Reshaping a nanobody against a bacterial PaaI family thioesterase

A protein surface built from helices and strands confronts a binder with mixed chemistry. Oily side chains lie among polar groups, and covering the former pays only if the latter find partners to replace the water they lose. Here the surface belongs to a bacterial PaaI family thioesterase, and the binder is a nanobody.

The target sequence is: VSAEKCQLTLTVKDVHKQPYGLVHGGLNGVLIETACSLGANENVPENTFAVGIDLQVNHLRSVHDGSLTVIATPDHSGKTLQVWEAKIYNADHQLTSVGRCTLTNK

The starting nanobody is: QVQLVESGGGLVQAGGSLRLSCAASGILENFQYVAWYRQDPGKQRALVARITPLGIIQYDDSVKGRFTISRDNAKNTVHLQMNSLKPEDTAVYYCNAPDRSNHEQYWGQGTQVTVSS

Folding the sequences together gives this model.
């Protein structure tokens, strides 16, 4: 994790899935917001923290099994606001989700 | 009061492997994450790896592909499998777990890892 990039991984387990064996769509939101928040919090002064205020997610490809890699990068690092983008890839390096998170520095 | 106890450190030759364990007195799912940090002499603690209750994992770039963090909820333990060890990995390794509100930071006492060339 750095001010320029946050990379996370997740190995899909049954707890992540809905009844028909597909990964729950809400997991994309959790992954994207987590990666964006961790990255954004590297970009704030001591005694300050970034709090998410908007989250947008596109669900692009279904996921059954395997590992997911989340990569978040900043679009804007201002004094009051930050905007981060994140992408999720499956084990075959295919894009499964994209999103954007707006955070306020407090 | 939560207690964290590290084990598994020791002396190993370069290229070797060690498995660190962090045993918690509380339920692991009550923590925001469990992390391994390491501290070189005279330096601040640096993150090695972190795992959340959902299994979201973060590694420092210097250990990616060599170290694997995992959790065993039934035993209330988190493990760090360290493969392909290098002398640069020599450090005291600490287990860390903040509670969900981030009001309390719990640290173990540390376990020494020494990698000889």
């Amino acid at each position: 994790v750095s001010a320029e990039k946050c990379q996370l991984t997740l190995t899909v387990k049954d707890v992540h899935k809905q009844p028909y064996g597909l990964v729950h769509g809400g997991l994309n939101g959790v992954l994207i917001e987590t990666a964006c928040s961790l990255g954004a919090n590297e970009n704030v002064p001591e005694n300050t923290f970034a709090v998410g205020i908007d989250l947008q997610v596109n669900h692009l490809r279904s996921v059954h099994d395997g590992s997911l890699t989340v990569i978040a990068t900043p679009d804007h690092s201002g004094k009051t606001l930050q905007v981060w983008e994140a992408k999720i890839y499956n084990a075959d390096h295919q894009l499964t989700s994209v999103g954007r998170c707006t955070l306020t520095n407090k | 009061q939560v207690q964290l106890v590290e084990s598994g450190g020791g002396l190993v030759q370069a290229g070797g492997s060690l498995r660190l364990s962090c045993a918690a007195s509380g339920i692991l799912e009550n923590f925001q994450y469990v992390a391994w940090y390491r501290q070189d002499p005279g330096k601040q603690r640096a993150l090695v790896a972190r795992i959340t209750p959902l299994g979201i994992i973060q590694y420092d770039d210097s250990v990616k592909g060599r170290f694997t963090i995992s959790r065993d909820n039934a035993k209330n333990t988190v493990h760090l499998q360290m493969n392909s060890l290098k002398p640069e990995d020599t450090a005291v390794y600490y287990c860390n777990a903040p509670d969900r509100s981030n009001h309390e930071q719990y640290w173990g006492q540390g376990t020494q890892v020494t990698v000889s060339s």

Residues are numbered sequentially along each chain, not by an antibody scheme. All structures and binding changes here are computed, not measured. Each variant is compared with its parent, the best design so far. The starting nanobody has no reliably predicted position on the target, so it offers no contacts to reason from.

Variant Ile56Pro, in the binder's CDR2 loop, has lower predicted affinity than the parent. Proline restricts the backbone and removes an amide hydrogen, but neither design docks convincingly, so any structural cause is a guess.

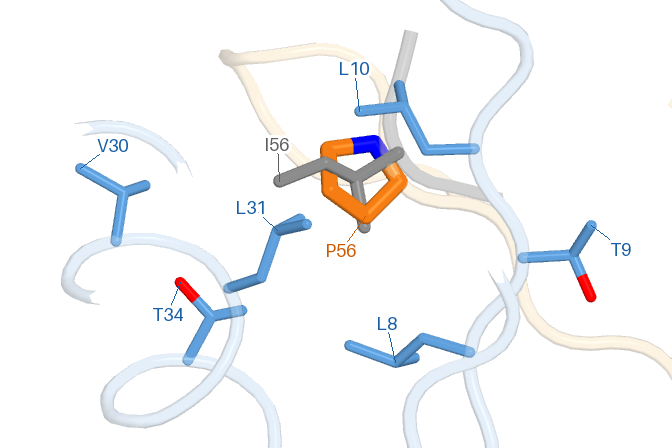
Ile56Pro near target Leu8, Leu10, Leu31 and Thr34, with the old side chain gray, the new one orange and target residues blue. Each close-up shows one of several predicted models, with close polar atoms joined by dashes; the description keeps to bonds found in a majority of the models.

Should Ile56Trp and Ile57Asn be made together, recognition of the target is predicted to deteriorate. One CDR2 position gains a bulky ring and its neighbor turns polar. The placement stays uncertain, and the two effects cannot be separated.

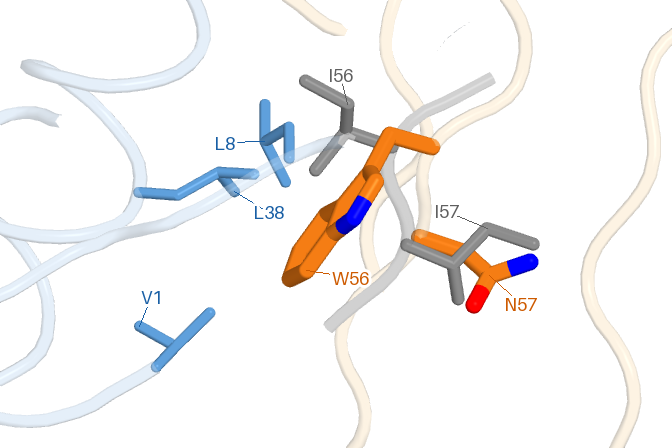
Ile56Trp and Ile57Asn with target Val1, Leu8 and Leu38, the old binder overlaid on the new pose.

If the binder is edited by Gly55Arg, it is expected to bind less strongly. A flexible CDR2 glycine gives way to a long, positively charged side chain, and no dependable interface appears.

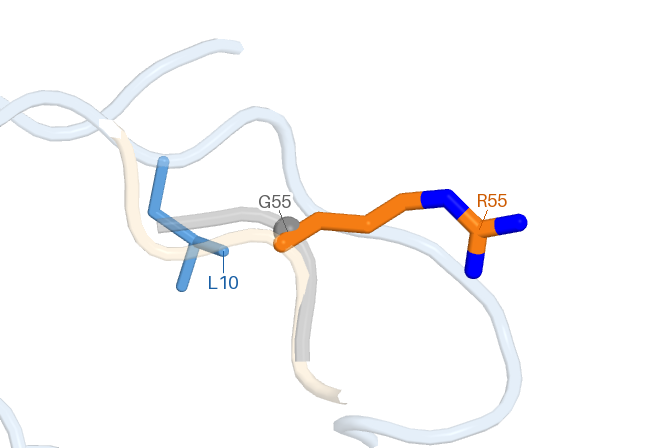
Gly55Arg beside target Leu10.

Grafting Leu54Val onto the parent loosens its modelled grip. This CDR2 side chain remains hydrophobic but becomes shorter, and the binding geometry is still unresolved.

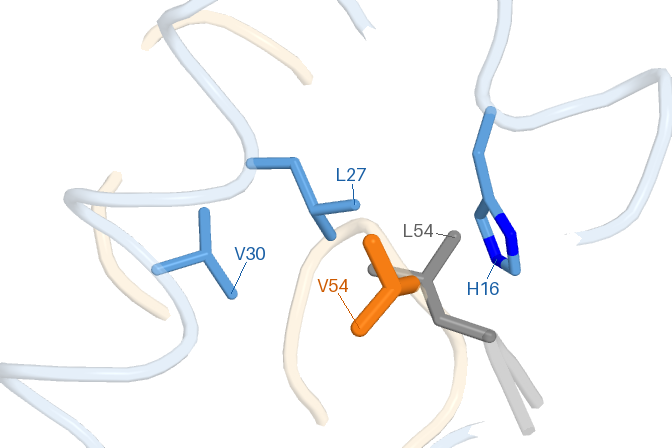
Leu54Val with target His16, Leu27 and Val30.

The variant pairing Arg50Asp with Ile56Asn shows decreased computed affinity. It reverses a charge at the start of CDR2 and makes an oily position polar, without yielding contacts that could explain the loss.

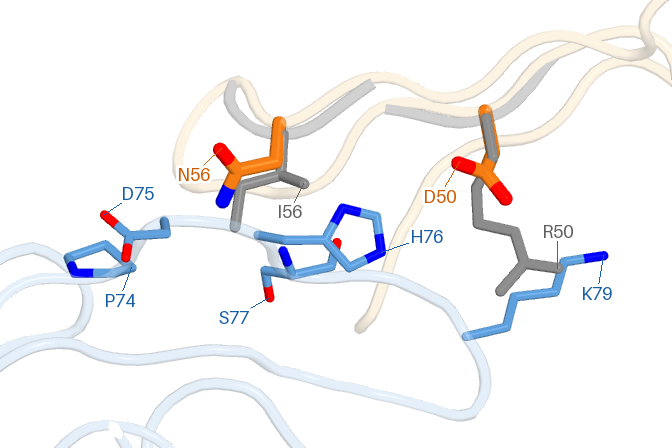
Arg50Asp and Ile56Asn near the target stretch from Pro74 to Lys79, the old binder overlaid on the new pose.

Should Leu54Tyr be introduced, predicted recognition worsens. A larger aromatic side chain does no more to settle the nanobody than the smaller valine does.

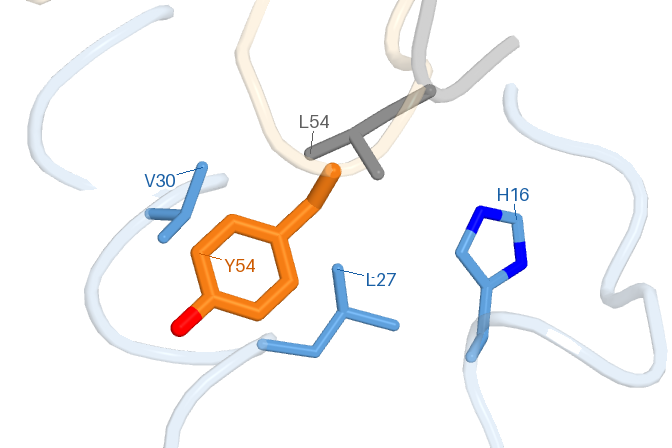
Leu54Tyr with target His16, Leu27 and Val30.

Edited by Gly55Asp and Ile57Pro, the binder is predicted to hold the target less strongly. The loop gains a short acid and a rigid ring at once, and its position on the target remains in doubt.

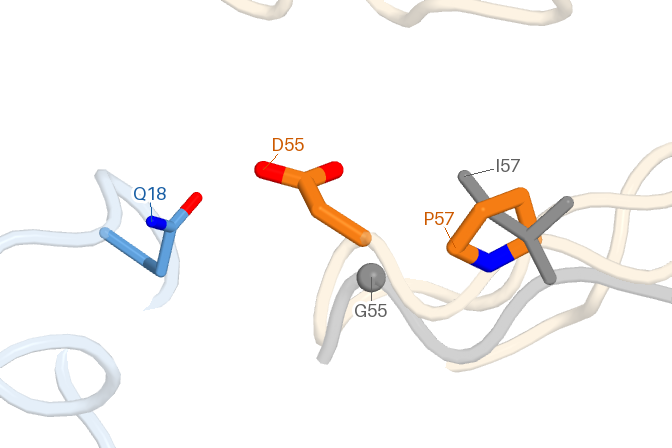
Gly55Asp and Ile57Pro with target Gln18, the old binder overlaid on the new pose.

Adding Gly55Leu and Ile56Val to the parent weakens its computed grip. Redistributing hydrophobic bulk between these neighbors produces no trustworthy complex.

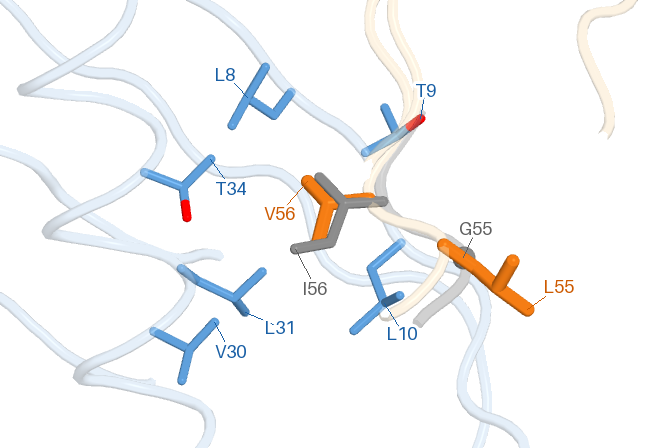
Gly55Leu and Ile56Val with target Leu8, Leu10, Val30, Leu31 and Thr34.

Variant Ile57Pro, this time alone, has reduced predicted affinity. Proline cannot donate a backbone hydrogen bond, which might matter, though there is no credible pose in which to check.

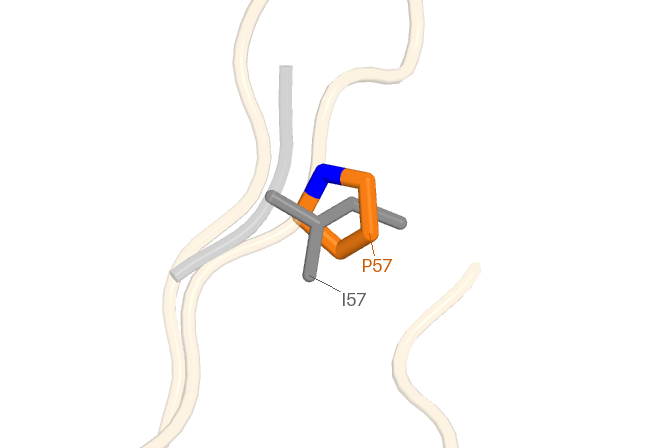
Ile57Pro, the old binder overlaid on the new pose, with no target residue near enough to draw.

Should Leu54Glu and Gly55Glu be made together, recognition is predicted to improve. A defined interface now emerges. The binder's Glu55 forms a salt bridge with Lys13 in a target loop, while Glu54 rests against Val30 on a target helix, as glutamate's hydrocarbon stem allows. The charge pair may help orient CDR2, but neither mutation can take sole credit. Both are carried into the new parent.

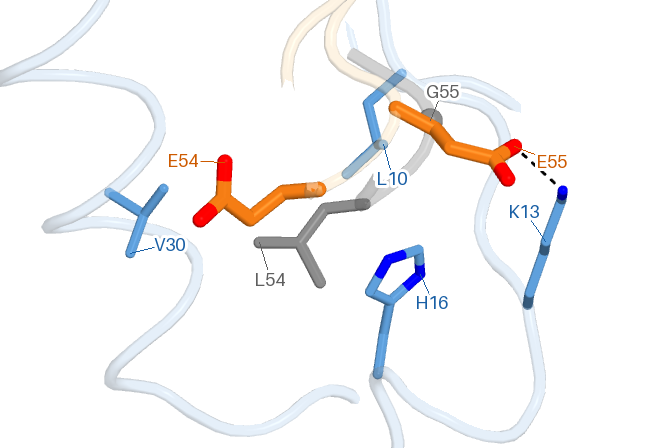
Leu54Glu and Gly55Glu with target Leu10, Lys13, His16 and Val30.

If this parent receives Ile57Phe and, in CDR3, Asn102Thr, it is expected to bind more strongly. The binder's Ile57 pairs its backbone with that of Thr9 on a target strand. Phe57 keeps this pairing, loses a second hydrogen bond to Thr9, and adds side-chain packing against Thr9 and Leu10. Binder position 102 has no persistent target contact before or after. The ring is therefore the likelier cause, though it is not isolated here. Both mutations are kept.

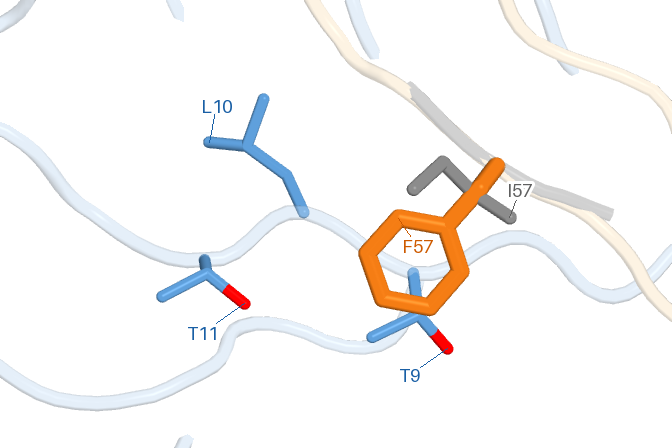
Ile57Phe with target Thr9, Leu10 and Thr11.

Grafting Gln58Leu and His103Phe onto the parent greatly loosens its predicted grip. In the parent, Gln58 of CDR2 lies against target Val1 and Leu8, and His103 of CDR3 against target Phe49. Oilier replacements might seem to suit such neighbors, yet the docking becomes unreliable. One or both original residues may supply a needed shape or polar group.

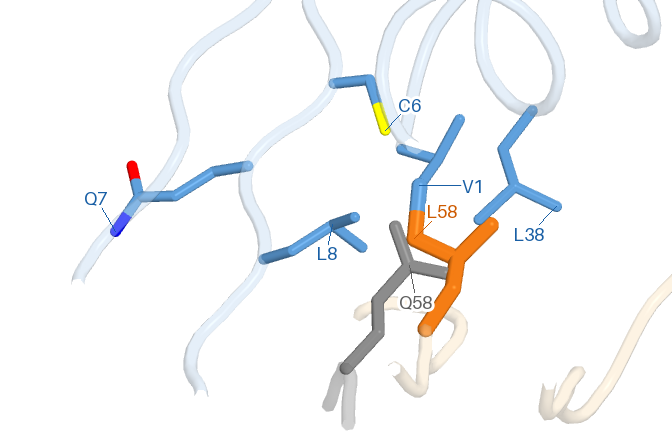
Gln58Leu with target Val1, Cys6, Gln7, Leu8 and Leu38.

The variant combining Tyr33Phe, in CDR1, with Arg50Thr has lower modelled affinity. Both positions touch target Leu38 before and after, but the nanobody shifts. Its Gln32 gains a hydrogen bond to target Ser37, its Leu47 meets Val1, and its Glu54 meets Leu27. Meanwhile binder Ile56 leaves Thr34, and Phe57 loses its packing against Thr9 and Leu10. The new contacts apparently do not repay those lost.

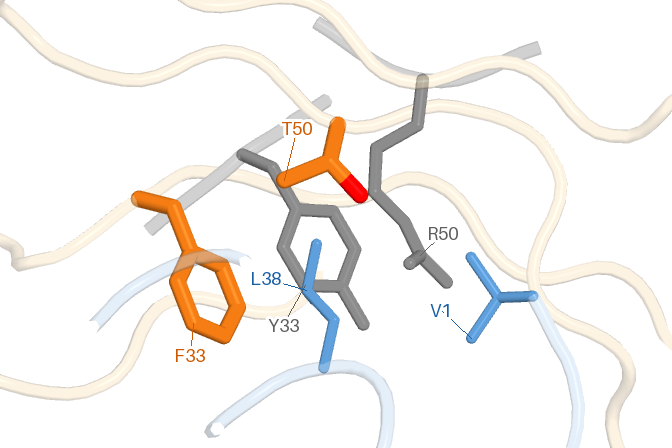
Tyr33Phe and Arg50Thr with target Val1 and Leu38.

Should Thr52Ser and Phe57His be made, predicted recognition deteriorates sharply. In the parent, CDR2 residue Thr52 only grazes target Thr34, whereas Phe57 both hydrogen-bonds to the target strand and covers part of it. The variant has no dependable placement. A smaller, more polar ring at 57 is a plausible culprit, but the serine may contribute.

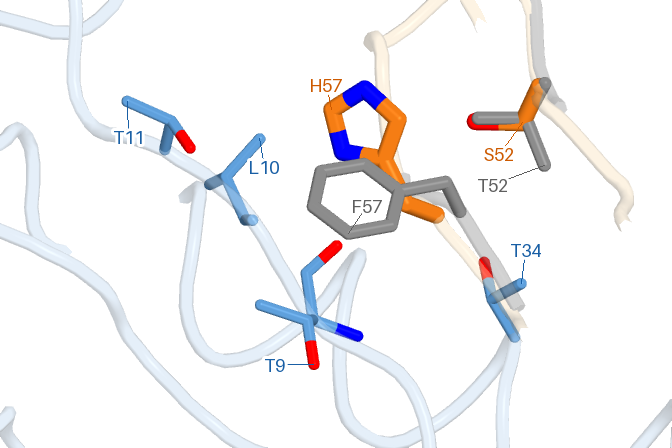
Thr52Ser and Phe57His with target Thr9, Leu10, Thr11 and Thr34.

With Glu54Arg, the binder is expected to bind less strongly. The parent's glutamate leans on target Val30, and with arginine the pose becomes uncertain. Both have hydrocarbon stems, so the extra length or the positive charge, in a loop that engages target Lys13, may be responsible.

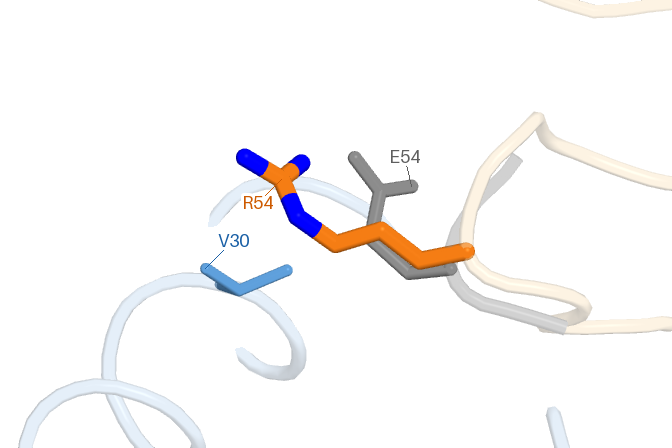
Glu54Arg beside target Val30.

Grafting Ile56Ala onto the parent greatly tightens its modelled grip. Isoleucine contacts target Leu8 and Leu10 on the strand and Leu31 and Thr34 on the helix, while alanine retains only the strand pair. Elsewhere, binder Glu54 gains contact with Leu27, and Phe57 loses Leu10.

Lost contacts do not explain a gain, but isoleucine may be too bulky for the space between strand and helix, and a methyl group may let the loop seat better. The earlier replacements at 56 are all larger than alanine, though they arise in a parent with no settled pose. Ala56 is carried forward.

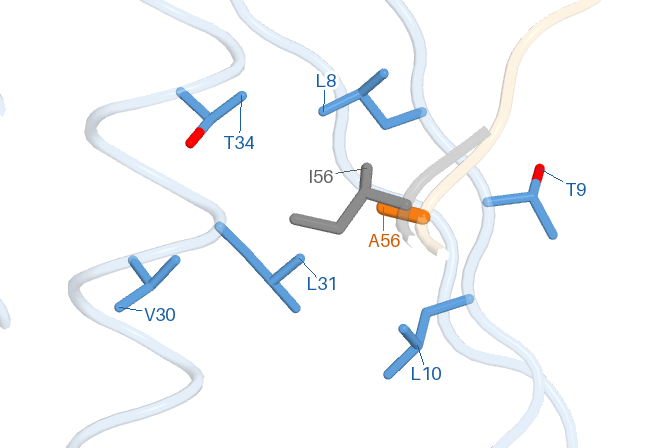
Ile56Ala with target Leu8, Thr9, Leu10, Val30, Leu31 and Thr34.

Variant Arg50Phe with Thr52Val has far lower predicted affinity. The parent's Arg50 lies against target Leu38 and its Thr52 brushes Thr34. With both made hydrophobic, the complex is no longer well defined. A rigid ring may fit poorly where a flexible arginine lies, though the valine could equally be at fault.

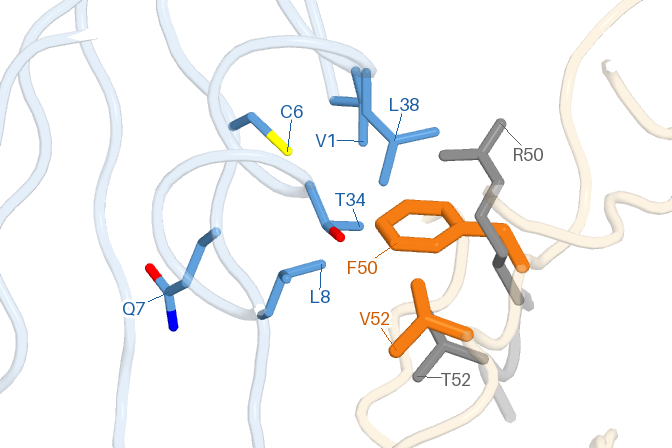
Arg50Phe and Thr52Val with target Val1, Leu8, Thr34 and Leu38.

Should Phe57Ser be made, computed recognition falls steeply. Serine preserves the backbone pairing with target Thr9 and adds further hydrogen bonds to that residue, but the ring's packing disappears. This single mutation shows that the predictions depend on the side chain at 57. Covering the strand seems worth more than extra hydrogen bonds, which must compete with water.

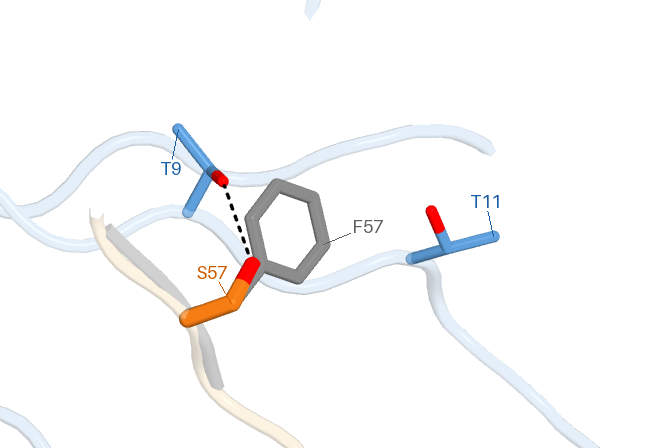
Phe57Ser with target Thr9 and Thr11.

If the binder is edited by Tyr33Phe and Arg50Lys, it is predicted to bind far less strongly. Phe33 still meets target Leu38, but Lys50 hardly reaches it. Binder Gln32 again gains a hydrogen bond to Ser37, while Gln58 loses contact with target Leu8. Keeping the positive charge does not rescue this pair. Arginine's shape may matter, or the hydroxyl of Tyr33, which both Tyr33Phe variants lack.

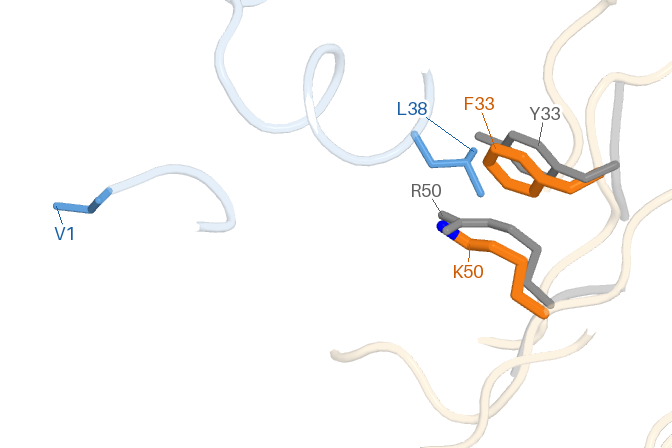
Tyr33Phe and Arg50Lys with target Val1 and Leu38.

The best design overall carries Leu54Glu, Gly55Glu, Ile56Ala, Ile57Phe and Asn102Thr. Its predicted binding is far better than that of the start, although its modelled interface is only moderately certain.

The final sequence is: QVQLVESGGGLVQAGGSLRLSCAASGILENFQYVAWYRQDPGKQRALVARITPEEAFQYDDSVKGRFTISRDNAKNTVHLQMNSLKPEDTAVYYCNAPDRSTHEQYWGQGTQVTVSS

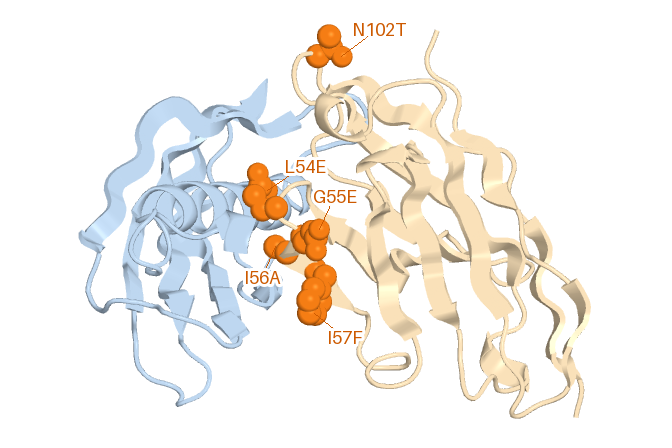
The whole final complex, with the target pale blue, the binder pale orange and side chains that differ from the start as orange spheres.

For this target, the predictions favor an interface carried mainly by binder positions 54 to 58 of CDR2. Glutamate suits 54, where the side chain lies against target Leu27 and Val30 and the backbone hydrogen-bonds to His16. Glutamate at 55 pairs with target Lys13. Position 56 does best with a small apolar side chain facing Leu8 and Leu10, and 57 with a phenyl ring over Thr9 and a backbone free to pair with it. Gln58 contacts target Leu8 and hydrogen-bonds to the backbone of Gln7.

Around this core, the predictions favor retaining binder Tyr33 and Arg50 against target Leu38, and His103 against Phe49 and Val51, although these positions are tested only in combinations. They disfavor arginine at 54 or 55, bulk at 56, and proline or a small polar residue at 57. They also caution against making the binder's polar residues oily merely because their target neighbors are hydrophobic.